The target is a TIGR01244 family phosphatase from Erythrobacteraceae.

Its sequence: MELNQICDEFSATGQISPADLQQIAAAGFKTIVDNRPDGEAPDQPSSADMEAAAHKLGLGFAYIPIIPGQLSEHEAQELRQVMATMQAPVLGYCRSGARTAALWQLYSNLPADPPKLGS

The starting antibody Fv, numbered sequentially along each chain: VH: QVQLVQSGAEVKKPGASVKVSCKASGYSSTLFIIHWVRQAPGQGLEWMGRIILKYDDTKYAPRLQDRVTMTRDTSTSTVYMELSSLRSEDTAVYYCASGDVLRDYWGQGTTVTVSS VL: DVVMTQSPLSLPVTLGQPASISCKSSQSLLDEDGYYTLNWFQQRPGQSPRRLIYQVSNRAPGVPDRFSGSGSGTDFTLKISRVEAEDVGVYYCLQDLVQPLLFGQGTRLEIK

Every structure and binding outcome here is a computer prediction, not a measurement.

We begin with heavy-chain p.Asp100Thr and light-chain p.Tyr35Asp + p.Gln99Leu. Asp100 grazes target Asp38 and Gly39, Tyr35 packs against and hydrogen-bonds to target Arg95, and Gln99 rests on target Gln70. The binder bearing these edits is predicted to engage the target more tightly than the starting design, and becomes the parent. Thr100 hydrogen-bonds to the Gly39 backbone, Asp35 forms a salt bridge with Arg95, and Leu99 stays against Gln70. Removing a negative charge near an acidic loop and adding one beside an arginine both make sense, though we cannot divide the credit.

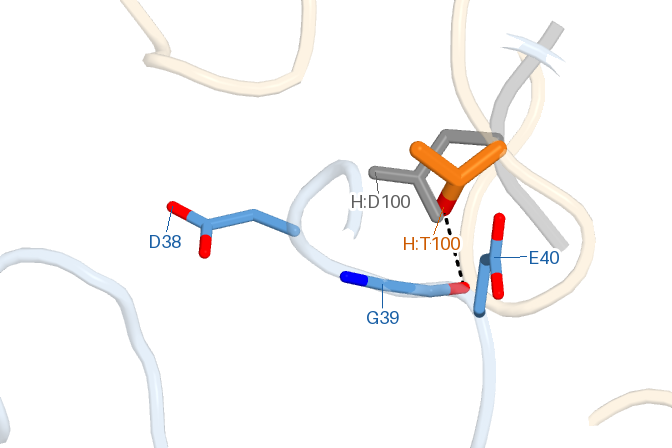
Heavy-chain p.Asp100Thr beside target Asp38, Gly39 and Glu40, with the old side chain gray, the new one orange and target residues blue. In every panel, a dashed line is a polar contact in that particular model; a bond that most other predictions lack is treated as absent in the text.

Now take heavy-chain p.Tyr55Lys + p.Thr100Gly and light-chain p.Asp33Glu. Tyr55 lies against target His74 and hydrogen-bonds to Glu78, while Thr100 holds target Gly39. Asp33 hydrogen-bonds to target Arg95 and Ser96 and pairs with Arg99. In this variant, the binder's predicted hold on the target is far weaker. No reliable pose emerges, perhaps because several anchors are disturbed together, so we keep the parent.

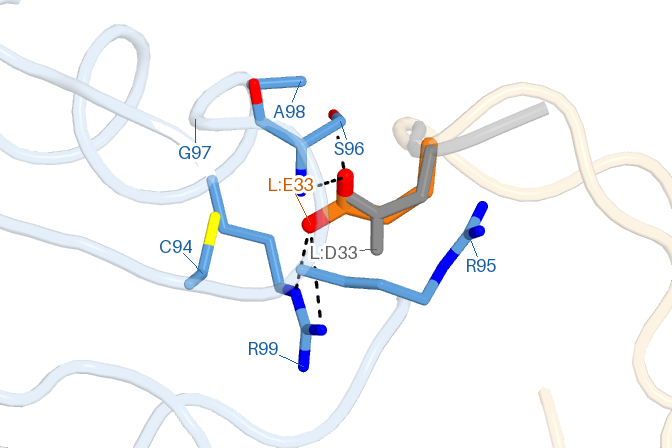
Light-chain p.Asp33Glu beside the target loop around Arg95, Ser96 and Arg99.

Consider heavy-chain p.Ile52Tyr and light-chain p.Glu32Leu. In the parent, Ile52 has no lasting contact, while Glu32 touches target Pro68 and Arg99 and hydrogen-bonds to the Gly69 backbone. Should these edits be made, recognition of the target is expected to improve, and we carry both forward. Tyr52 packs against target Ile67, whereas Leu32 only brushes target Ala98 and Ala102. The larger ring may cover a hydrophobic spot, but neither edit is tested alone.

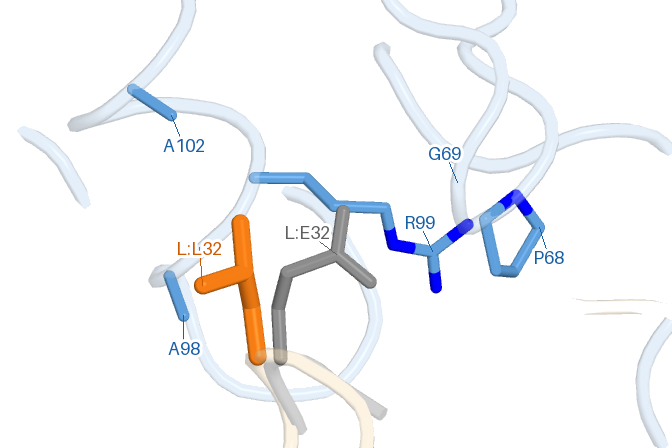
Light-chain p.Glu32Leu among target Pro68, Gly69, Ala98, Arg99 and Ala102.

Heavy-chain p.Leu31Asn changes a residue with no consistent target contact. If the binder takes on this edit, its modelled engagement will likely be about preserved, and the parent stays. Asn31 reaches target Pro65, but heavy-chain Thr30 and Phe32 give up some packing, so gains and losses may cancel.

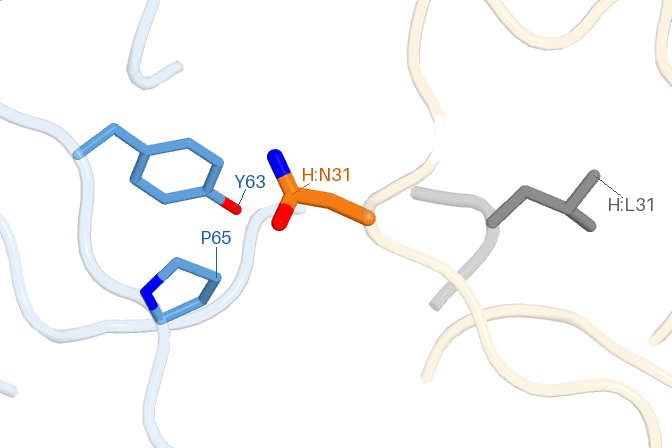
Heavy-chain p.Leu31Asn, superimposed near target Tyr63 and Pro65.

Next comes light-chain p.Asp33Asn + p.Leu99Arg. Asp33 grips target Arg95, Ser96 and Arg99, and Leu99 leans on target Gln70. This pair, compared with the parent, is predicted to reduce affinity sharply, and we drop it. There is no dependable pose to inspect. Asparagine keeps aspartate's size but cannot form its salt bridge, which may be part of the cost.

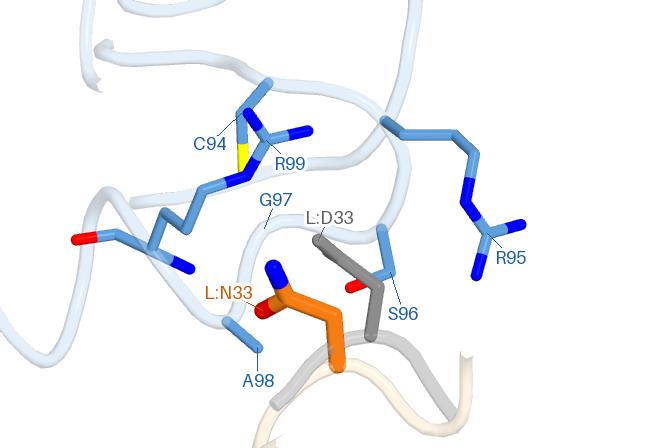
Light-chain p.Asp33Asn, superimposed beside target Arg95, Ser96 and Arg99.

We turn to heavy-chain p.Arg50Val and light-chain p.Asp33Phe + p.Asp35Ser. Arg50 hydrogen-bonds to target Gln70, while Asp33 and Asp35 pair with target Arg99 and Arg95, respectively. Under these edits, computed affinity goes down steeply, and the parent stands. The binder finds no convincing placement, plausibly because neither target arginine keeps its acidic partner and valine cannot supply Arg50's hydrogen bond.

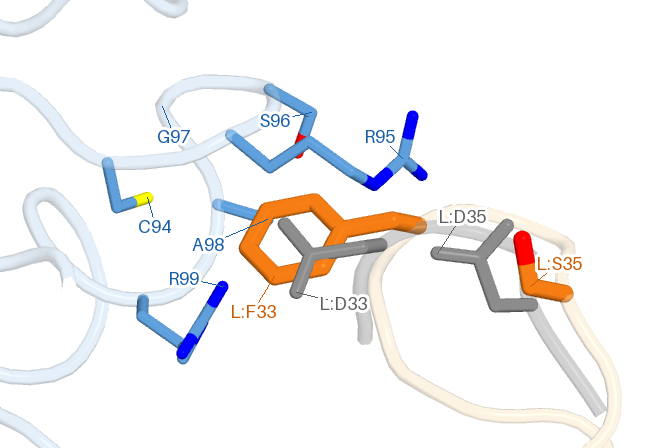
Light-chain p.Asp33Phe + p.Asp35Ser, superimposed beside target Arg95, Ser96 and Arg99.

What about light-chain p.Leu99Arg alone, replacing the leucine against target Gln70? The binder bearing it is predicted to engage the target less tightly than the parent, so we leave it behind. The arginine still packs against Gln70 and even adds a hydrogen bond, so contacts do not explain the loss. The drop is smaller than when p.Asp33Asn accompanies it, suggesting that light-chain Asp33's charge matters.

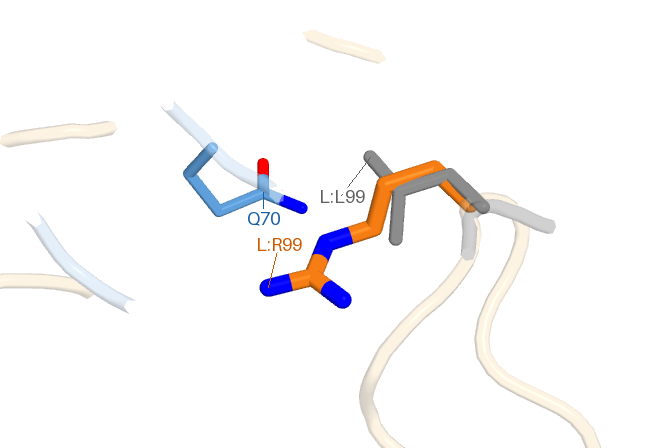
Light-chain p.Leu99Arg beside target Gln70.

Here we combine heavy-chain p.Leu102Phe with light-chain p.Asp33Asn. Leu102 nestles along target Gly39 through Pro42, and Asp33 binds the target's Arg95 to Arg99 stretch. In this variant, the modelled hold is much weaker, and neither edit survives. The pose is uncertain. Phenylalanine might crowd the loop, but losing Asp33's charge could be enough.

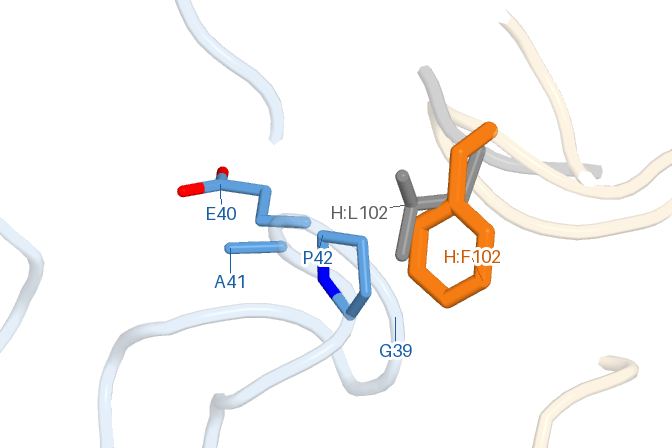
Heavy-chain p.Leu102Phe beside target Gly39, Glu40, Ala41 and Pro42.

Now consider heavy-chain p.Ser29Asp + p.Tyr55Ala and light-chain p.Leu99Tyr. Ser29 hydrogen-bonds to target Asp38, Tyr55 lies along target His74, Glu75 and Glu78, and Leu99 meets target Gln70. Should we make these edits, predicted recognition deteriorates severely, so the parent remains. Without a trustworthy pose, we can only suspect repulsion between the new aspartate and target Asp38, or the loss of tyrosine's broad contact with the helix.

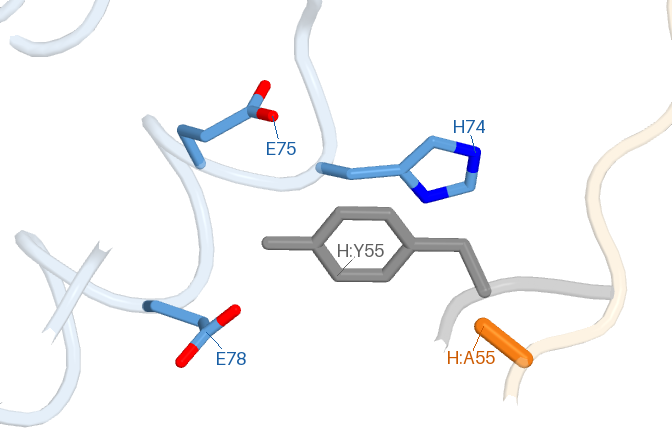
Heavy-chain p.Tyr55Ala, superimposed beside target His74, Glu75 and Glu78.

Light-chain p.Gly34Leu adds a side chain where glycine just skims target Arg95. If the binder takes it on, its computed engagement will likely be impaired, and we keep glycine. Leu34 does gain packing against target Glu40 and Pro68. Perhaps the loop needs glycine's backbone freedom to position the aspartates on either side.

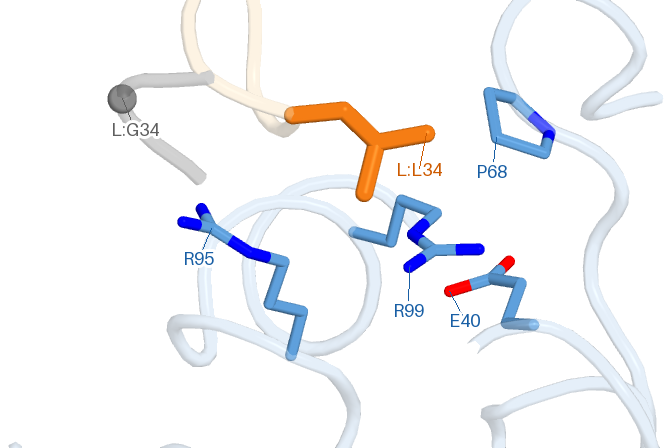
Light-chain p.Gly34Leu, superimposed among target Glu40, Pro68, Arg95 and Arg99.

Take heavy-chain p.Arg50His and light-chain p.Leu32Tyr + p.Leu99Asn. Arg50 and Leu99 both contact target Gln70, and Leu32 lightly touches target Ala98 and Ala102. This set, compared with the parent, is predicted to reduce affinity greatly, and is discarded. Tyr32 packs against target Arg99 and Ala102, and Asn99 hydrogen-bonds to Gln70. However, His50 scarcely reaches Gln70, and heavy-chain Tyr52 leaves target Ile67. Those losses may outweigh the gains.

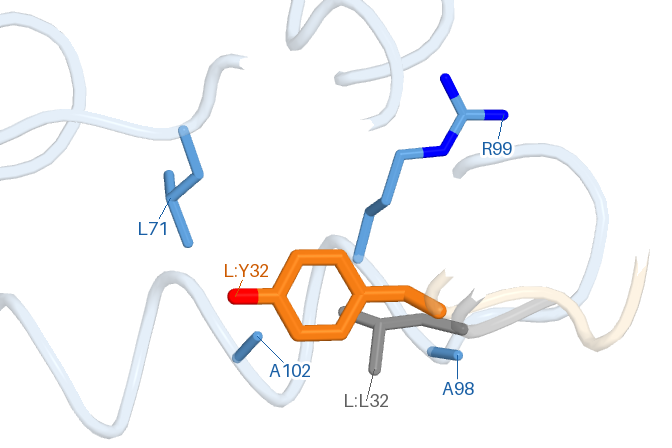
Light-chain p.Leu32Tyr near target Leu71, Ala98, Arg99 and Ala102.

Heavy-chain p.Ile34Val trims a residue that makes no persistent target contact. Under this edit, predicted affinity goes up, giving us a new parent. Valine makes no steady contact either, so the interface offers no explanation. A change in packing beneath the binding loop is one possibility.

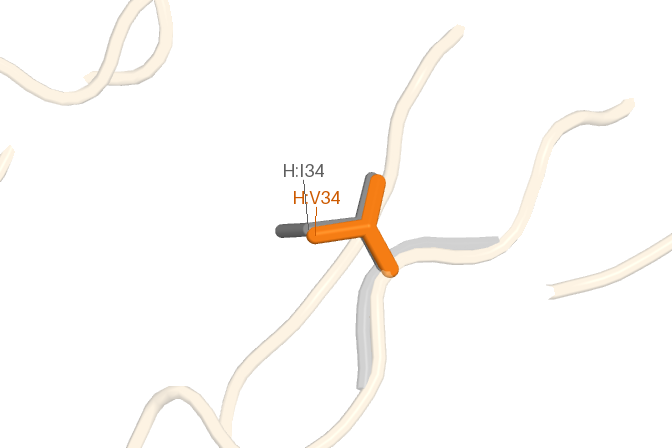
Heavy-chain p.Ile34Val, with no target residue near enough to draw.

We move to heavy-chain p.Tyr52Ile + p.Tyr55Ala and light-chain p.Asp31Gly. Tyr52 covers target Ile67, Tyr55 holds the target helix from His74 to Glu78, and Asp31 grazes target Pro68. The binder bearing these edits is expected to engage the target far less tightly than the parent, which we retain. No pose is well defined. Isoleucine at 52 was tolerated earlier, so suspicion falls more on losing Tyr55, though the light-chain glycine may contribute.

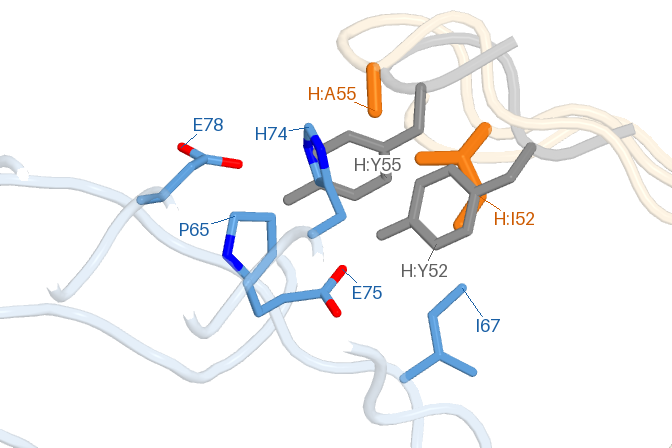
Heavy-chain p.Tyr52Ile + p.Tyr55Ala near target Pro65, Ile67, His74, Glu75 and Glu78.

Heavy-chain p.Thr100Val replaces the threonine that packs against target Gly39 and hydrogen-bonds to its backbone. In this variant, the predicted hold is weaker, so threonine stays. Valine makes only glancing contact with target Asp38 and Gly39. Since the two side chains are similar in shape, the missing hydroxyl is the likely cause.

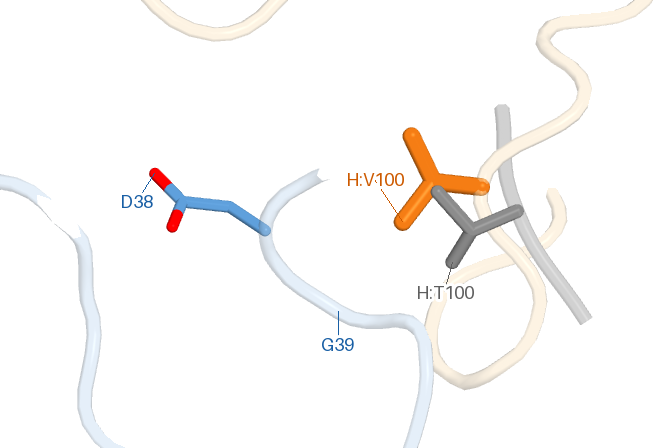
Heavy-chain p.Thr100Val beside target Asp38 and Gly39.

Our best design therefore carries heavy-chain p.Ile34Val + p.Ile52Tyr + p.Asp100Thr and light-chain p.Glu32Leu + p.Tyr35Asp + p.Gln99Leu. It is predicted to bind far better than the start, with a confidently modelled interface.

Its sequence: VH: QVQLVQSGAEVKKPGASVKVSCKASGYSSTLFIVHWVRQAPGQGLEWMGRIYLKYDDTKYAPRLQDRVTMTRDTSTSTVYMELSSLRSEDTAVYYCASGTVLRDYWGQGTTVTVSS VL: DVVMTQSPLSLPVTLGQPASISCKSSQSLLDLDGDYTLNWFQQRPGQSPRRLIYQVSNRAPGVPDRFSGSGSGTDFTLKISRVEAEDVGVYYCLQDLVLPLLFGQGTRLEIK

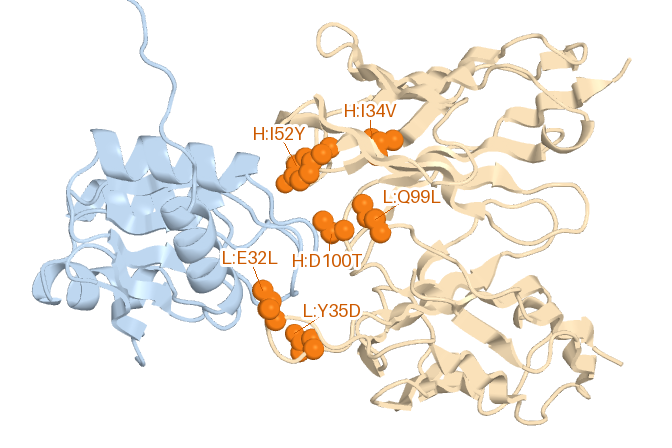
The whole final complex, with the target pale blue, the binder pale orange and side chains that differ from the start as orange spheres.

So what does this target want? The predictions favor aspartates at light-chain 33 and 35, facing target Arg99 and Arg95, with glycine between them. At the target's Asp38 to Pro42 loop, they favor a small hydroxyl side chain at heavy-chain 100, with leucine retained at 102. Heavy-chain Phe32 and Tyr52 provide aromatic cover for target Ile67, while heavy-chain Tyr55 and Lys54 offer a hydrogen bond and a positive charge to target Glu78. Target Gln70 suits heavy-chain Arg50 and light-chain Leu99, and valine is preferred to isoleucine at heavy-chain 34.

The predictions argue against leucine at light-chain 34, arginine at light-chain 99 and valine at heavy-chain 100. They also discourage replacing light-chain Asp33 or heavy-chain Arg50 or Tyr55, although those positions change only alongside others. And an added contact, by itself, is no promise of better predicted binding.